# Shaping a minibinder for a Streptococcus conserved domain protein

The target is a conserved domain protein from Streptococcus.

Target sequence: MRLFLLLLGITAIKWLSNKKIKLWKSLYYTNKIRRFAYTTSEKPLNIGQEKIPYSVADKRLANRSLLSLTVECEEDKIITSIKLPANHKAMKMVKELLPDIKNHLTELDPAYSFNDFTLESYRVYQAIGTRTK

Starting minibinder: SEELARLQRELAALFARALALFREIEALQERRAGFGDGEEEGPHGNLSPEEIEEADQRFTKRFFREFNPVLARYRAKLKRFAEVLAEEEAAA

The two are predicted to dock like this:
Amino acid sequence: MRLFLLLLGITAIKWLSNKKIKLWKSLYYTNKIRRFAYTTSEKPLNIGQEKIPYSVADKRLANRSLLSLTVECEEDKIITSIKLPANHKAMKMVKELLPDIKNHLTELDPAYSFNDFTLESYRVYQAIGTRTK
Amino acid sequence: SEELARLQRELAALFARALALFREIEALQERRAGFGDGEEEGPHGNLSPEEIEEADQRFTKRFFREFNPVLARYRAKLKRFAEVLAEEEAAA
């Protein structure tokens, strides 16, 4: 019985240490990807065939949506989530950034390969990174 | 023994404290994921991305300032538990 409690304690400390590391990475990547997304949103988005005229209000709503970017590191995958704005123009601004955000995630952690952002629930999009070998 | 029972209770309390700290940060992350619905103010309000990053870094430091001592105490208490167990088994 007492030896079992010792082994349980050793397992608990390994679990806590692993959770700390994952939490630190999650917070670090979240901050990095938010800064990238906001910096990219401040540049003129005229890649493609037409410029899209956006008001200051639409851009403000899009930028607030980018602050919902969250990176969660799990054992063998990295989940990046974002909630798109309800405003149609702001939603289009954020959607146009998603490919650049996905590509930057691969630059942040080259050991992972990310799929494209896909709709997972009401206005919530996710890109899932899996470890490449 | 009474010492092992005391150490077990202290380890359980430290583990519960560690979980409470993780649940606090998970709740913050969930609120951050809900930020951006357009009409609601998030925990970061009208801050610039640089100010948000600084605030998040300060939160991370504060969290680990609380968490790291809890983890260190857990390790120390577990080591003491193992030492007392070995002493009691050698005496038996």

Nothing here is measured at the bench: all structures and binding effects are computational predictions.

## The turn between the binder's helices

Q: In round 1, what does Phe35→Met do near the end of the binder's first helix?

A: Predicted binding is stronger. Phenylalanine rests against the target's Leu67, while methionine reaches both Leu67 and Ser68. A flexible chain may fit this helical surface better than a rigid ring. This variant becomes the parent sequence, the best design so far and the basis for further mutations.

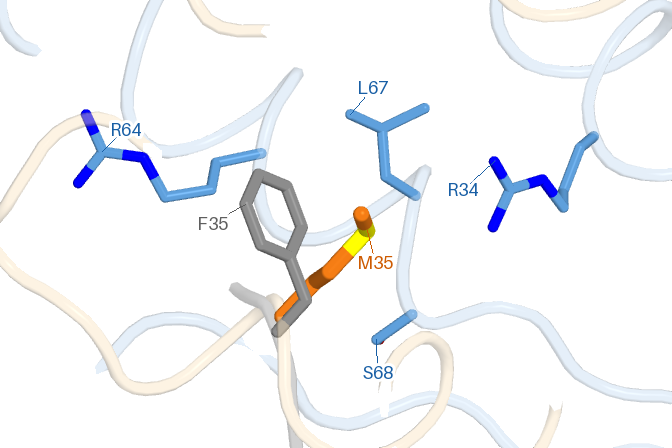
Phe35→Met, with the old side chain in gray, the new one in orange, and target residues Arg34, Arg64, Leu67 and Ser68 in blue. Throughout, dashed lines are the polar contacts of just the one model drawn; the description keeps to bonds found in a majority of the models.

Q: Round 2 tries His44→Glu in the binder's connecting loop. How does it fare?

A: It is expected to help, and Glu44 joins the parent sequence. Histidine has no consistent partner, whereas the mutated loop makes backbone hydrogen bonds from Glu44 to target Arg64 and from Gly45 to target Arg60. The negative charge may help settle the loop beside these arginines.

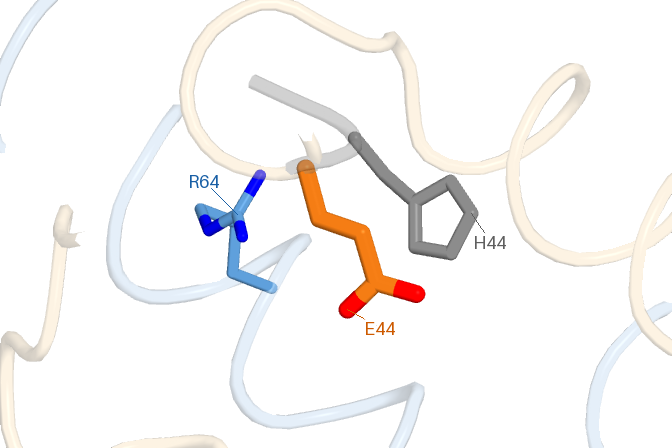
His44→Glu beside target Arg64, with the old binder overlaid on the new pose.

## The central helical face and its flanks

Q: What comes of Gln29→Met, in the first helix, in round 3?

A: Predicted binding is essentially unchanged, so Gln29 stays. Methionine turns a glancing contact with target Leu27 into fuller hydrophobic packing, but with no evident benefit.

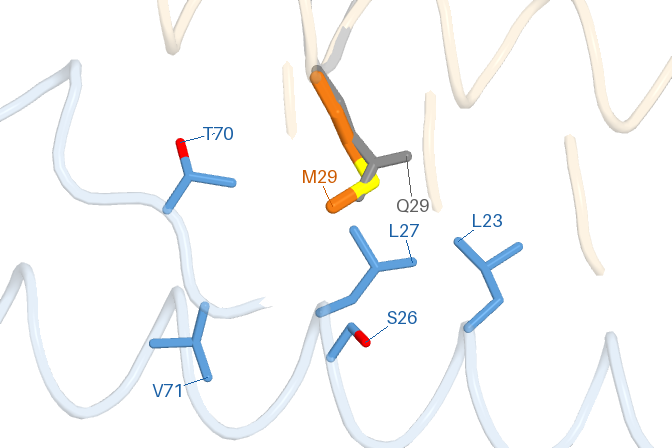
Gln29→Met near target Leu23, Ser26 and Leu27.

Q: And Phe22→Gln, midway along that helix, in round 4?

A: Predicted binding is far weaker, and the mutation is dropped. The ring lies against target Leu16, Lys19, Lys20 and Leu23, while glutamine keeps only Lys19 and Leu23. Lysines have long hydrocarbon stems, so this patch probably suits a broad nonpolar group. Both loop hydrogen bonds from round 2 also disappear.

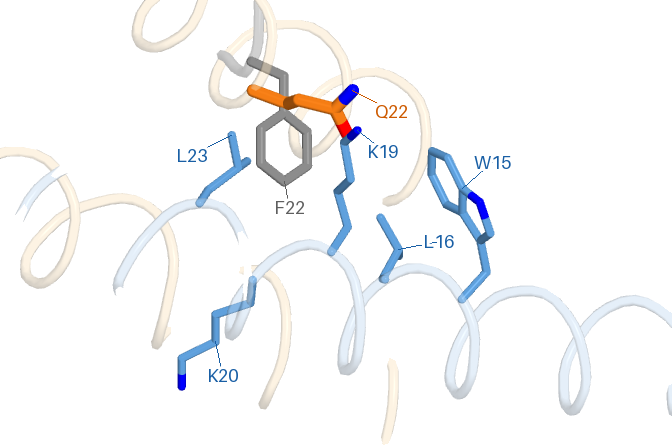
Phe22→Gln among target Leu16, Lys19, Lys20 and Leu23.

Q: Round 5 puts Asp56→Met in the second helix. What is the effect?

A: The mutation is expected to hurt and is not kept. Aspartate only grazes target Arg34, while methionine packs against target Leu27 and Asn31. However, the binder's Phe64 loses its contact with Leu27, and the binder's Arg32 now sits near the like-charged Arg34. Removing an acid from this positive neighborhood may cost more than the packing repays.

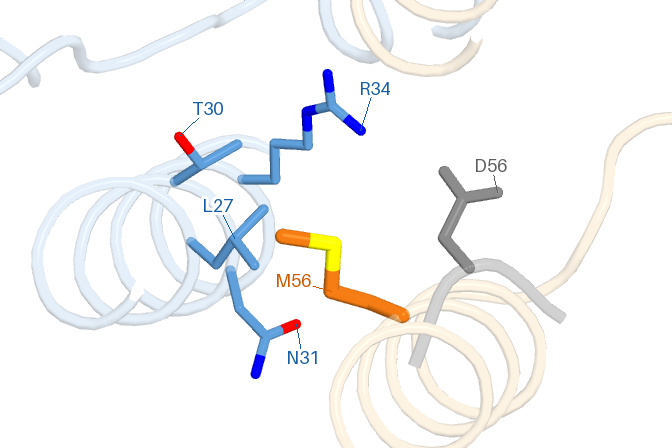
Asp56→Met facing target Leu27, Asn31 and Arg34.

Q: How does Met35→Glu, back at the end of the first helix, perform in round 6?

A: It is predicted to be tolerated, without a gain, so Met35 remains. Glutamate still touches target Leu67 and Ser68 and replaces packing against Arg64 with a salt bridge. The binder's Glu44 loses its backbone bond to that same arginine, so the two effects may cancel.

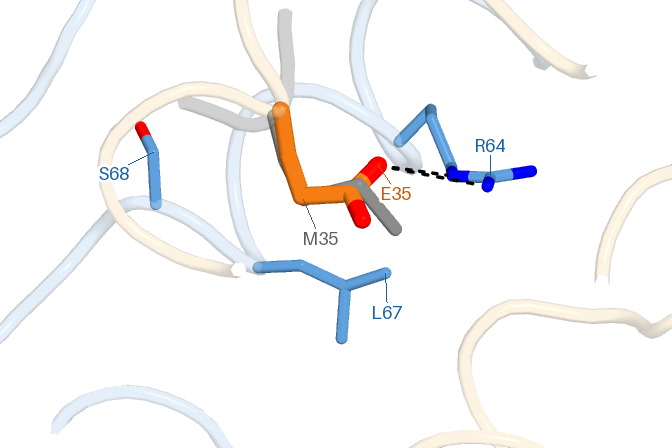
Met35→Glu beside target Arg64, Leu67 and Ser68.

Q: Round 7 makes Phe15→Leu in the first helix. What follows?

A: Predicted binding holds about level, and Phe15 stays. The ring contacts target Ala12, Trp15 and Leu16, whereas leucine merely brushes Leu16. That packing appears to be dispensable.

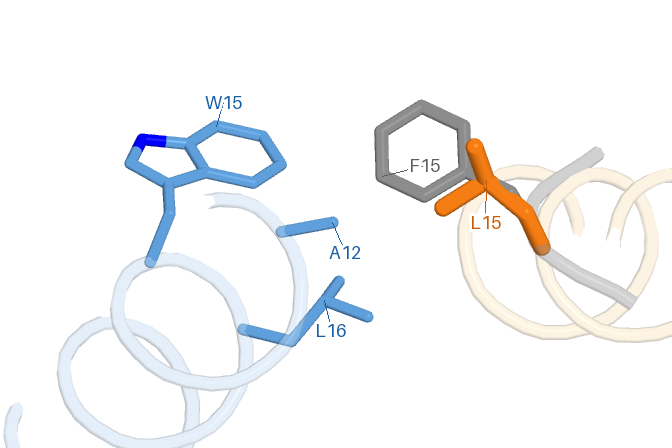
Phe15→Leu near target Ala12, Trp15 and Leu16.

## Along the length of both helices

Q: Round 8 combines Met35→Phe with Pro49→Asp and Leu78→Met, which lie toward opposite ends of the second helix. What is the result?

A: Predicted binding is sharply reduced, and none is kept. Phe35 retains just a trace of methionine's contact with target Arg64, Leu67 and Ser68. Asp49 gives up proline's packing against target Tyr38, Asn63 and Leu67. Met78 holds target Leu6, Gly9 and Ile13 but loses Ile10. Round 1 suggests that the return to phenylalanine contributes, though the shares of the other two are unknown.

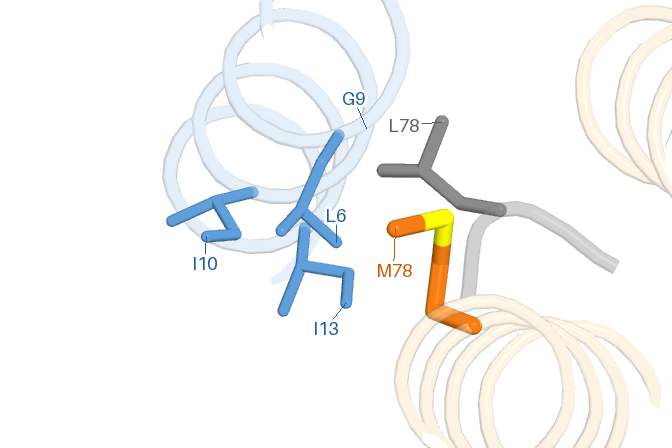
Leu78→Met against target Leu6, Gly9, Ile10 and Ile13.

Q: What does Gln8→Arg, early in the first helix, do in round 9?

A: It is expected to make little difference, so the parent sequence stands. Either side chain only skims target Leu5, and the added charge finds no partner on the target.

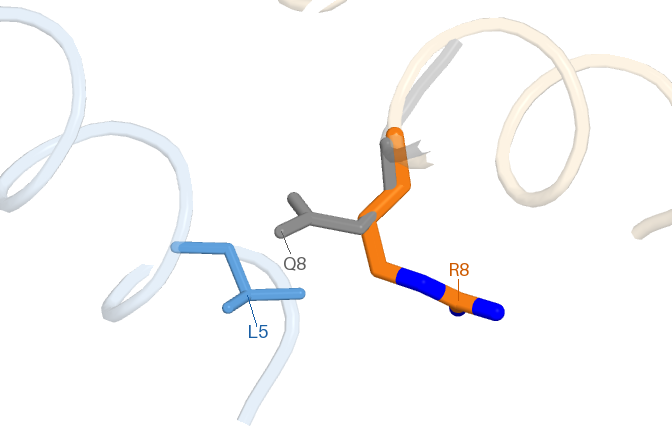
Gln8→Arg beside target Leu5.

Q: Round 10 brings Leu4→Pro, Ala18→Ser and Phe22→Ala to the first helix. How do they fare?

A: Together they are predicted to be damaging and are discarded. Positions 4 and 18 still touch target Arg2 and Leu16, respectively, but Ala22 keeps only target Lys19 from the ring's patch. That loss echoes round 4, although proline and serine, both less favorable in helices, could also matter.

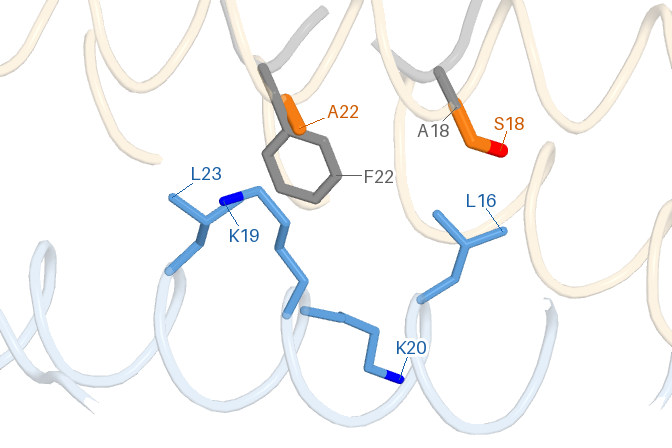
Phe22→Ala and Ala18→Ser near target Leu16, Lys19, Lys20 and Leu23.

Q: What about Gly36→Thr, at the tip of the first helix, in round 11?

A: Predicted binding is weaker, so Gly36 stays. Threonine packs against target Ser65 and Lys83, but glycine's backbone hydrogen bond to target Arg123 goes, as do the loop bonds from round 2. Glycine may allow a close approach or a backbone shape that larger residues disturb.

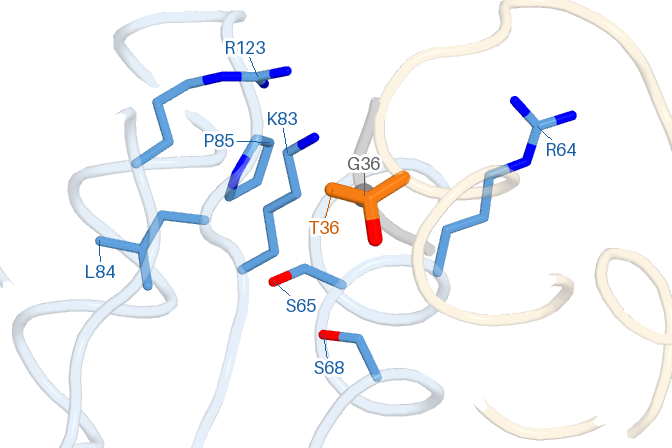
Gly36→Thr among target Ser65, Lys83 and Arg123.

Q: Round 12 joins Phe15→Leu and Phe22→Tyr in the first helix with Ile52→Val in the second. What happens?

A: The set is expected to hurt badly and is left behind. Leu15 again makes only faint contact, which is tolerated alone, and Val52 keeps isoleucine's contact with target Leu67. Tyr22 packs broadly and hydrogen-bonds to the target backbone at Leu16 and Lys20, yet the loop bonds from round 2 vanish. Accommodating the hydroxyl might shift the binder, but no variant isolates that effect.

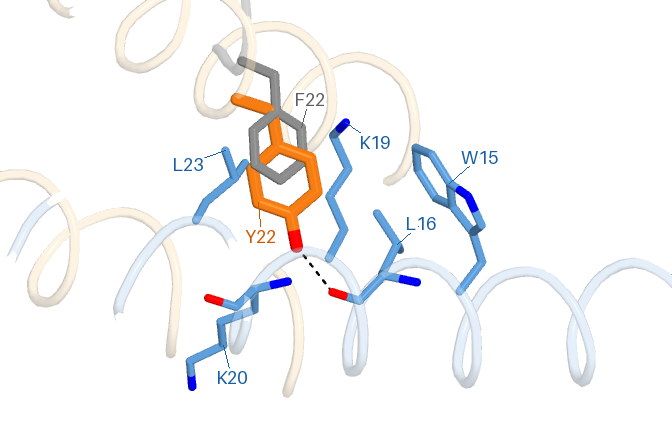
Phe22→Tyr among target Trp15, Leu16, Lys19, Lys20 and Leu23.

Q: In round 13, what do Leu19→Val, Glu26→Lys and Gly36→Phe do along the first helix?

A: Predicted binding is reduced, and the parent sequence stands. Val19 nearly loses touch with target Trp15, and Lys26 trades a salt bridge with target Lys19 for one with target Glu72. Phe36 packs against target Arg64, Leu67 and Ser68 and bonds backbone to backbone with Ser65, but gives up the bond to Arg123. This fits a preference for glycine without proving it.

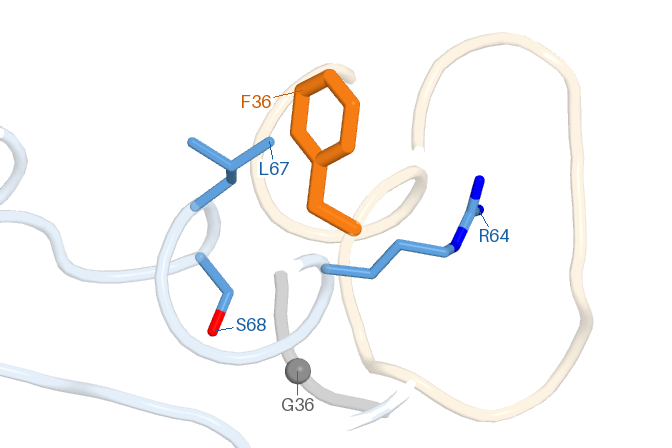
Gly36→Phe near target Arg64, Leu67 and Ser68, with the old binder overlaid on the new pose.

Q: How does Phe15→Tyr compare in round 14?

A: Predicted binding is about the same, and Phe15 remains. Tyrosine keeps target Ala12 and Leu16 but loses Trp15. As with leucine, this first-helix position seems forgiving.

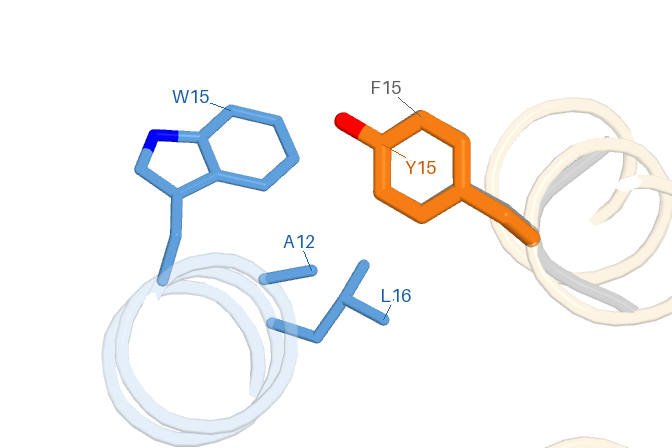
Phe15→Tyr near target Ala12, Trp15 and Leu16.

## The center and start of the second helix

Q: Round 15 introduces Thr60→Asn, Phe63→Trp and Phe64→Tyr. What is their effect?

A: They are predicted to be very damaging, and none carries forward. Asn60 still meets target Leu27 and Trp63 still meets target Leu23, while Tyr64 keeps target Lys20 and Trp24 but loses Leu27. The loop bonds from round 2 go too. Added polarity and bulk may suit this largely hydrophobic face poorly, though the contacts do not fully explain so large a drop.

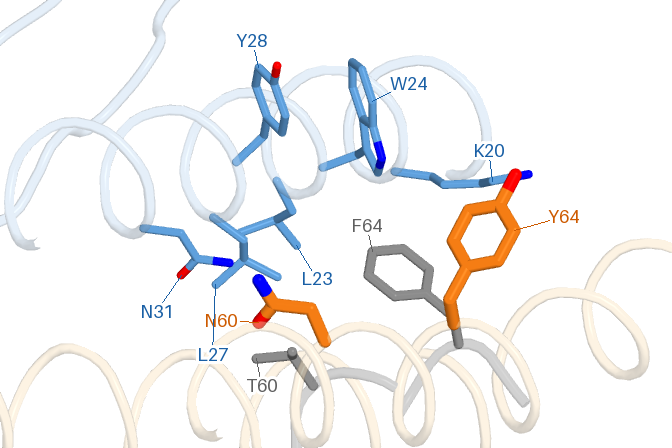
Phe64→Tyr and Thr60→Asn facing target Lys20, Leu23, Trp24 and Leu27.

Q: Round 16 introduces Glu53→Met, Thr60→Ile and Phe67→Leu. How do these compare?

A: Predicted binding is improved, and all three enter the parent sequence. Glu53 packs only against target Leu67, whereas Met53 also reaches Arg34, Arg35 and Tyr38, plausibly using the arginine stems and the aromatic ring. Ile60 offers target Leu27 a more hydrophobic partner than threonine does. The binder's new Leu67 keeps target Lys20 but lets go of Leu16. Met53 shows the clearest gain in contact, but the credit belongs to the set.

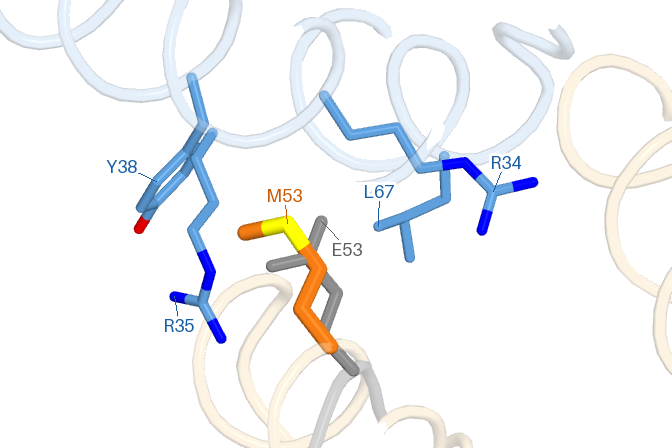
Glu53→Met among target Arg34, Arg35, Tyr38 and Leu67.

Q: What does Gln57→Asp, one helical turn from Met53, do in round 17?

A: Predicted binding is effectively unchanged, so Gln57 stays. Aspartate replaces packing against target Asn31 with a hydrogen bond and adds a salt bridge to target Arg35. The cost of pulling these charges away from water may offset the gain.

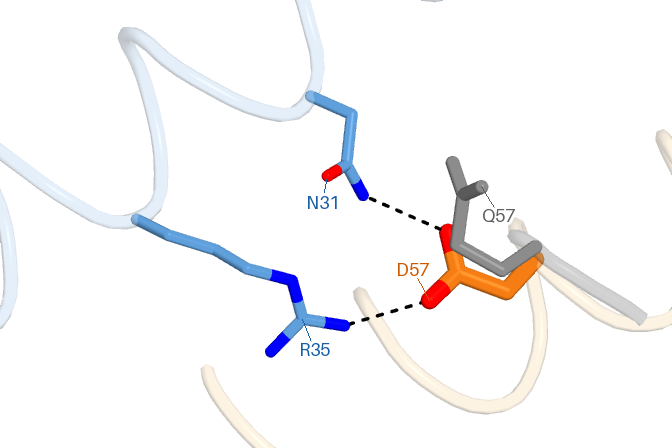
Gln57→Asp beside target Asn31 and Arg35.

## The whole interface

The best design is the one from round 16, carrying Phe35→Met, His44→Glu, Glu53→Met, Thr60→Ile and Phe67→Leu. Its predicted binding is far stronger than that of the starting minibinder, and its interface is modelled with confidence.

Best sequence: SEELARLQRELAALFARALALFREIEALQERRAGMGDGEEEGPEGNLSPEEIMEADQRFIKRFFRELNPVLARYRAKLKRFAEVLAEEEAAA

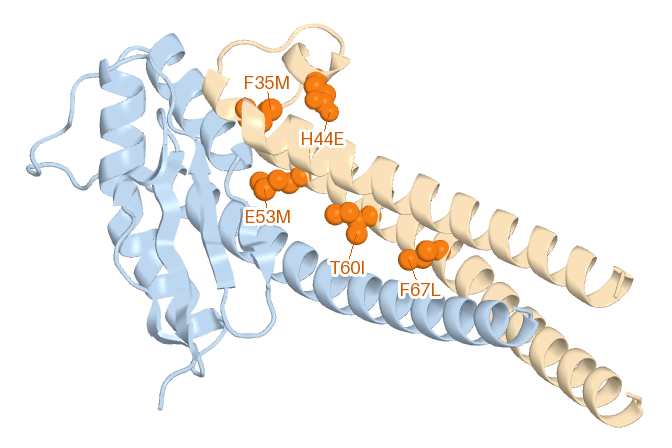
The whole complex, with the target in pale blue, the binder in pale orange and the side chains that differ from the start as orange spheres.

For this target, the predictions favor a long hydrophobic face laid against the helical stretch from target Leu6 to Leu27. The binder's Phe22 appears central, since every variant that replaces it has weaker predicted binding. Ile60, Phe63, Phe64 and Leu78 extend that face, though they are tested only in combinations. Binder positions 8, 15, 29 and 57 accept the substitutions tried.

Around target Tyr38 and Leu67, the favored design packs with Met35, Pro49, Ile52 and Met53, and position 35 does better with flexible methionine or glutamate than with phenylalanine. Near target Arg60, Arg64 and Arg123, the predictions favor an acidic turn that offers backbone hydrogen bonds, with glycine at 36 and glutamate at 44. They also prefer aspartate to methionine at binder position 56, opposite target Arg34.

The predictions argue against replacing the ring at 22, adding bulk at 36 or making the middle of the second helix more polar and bulky at once. An extra salt bridge or packing contact is not enough by itself, especially when contacts elsewhere are lost in exchange.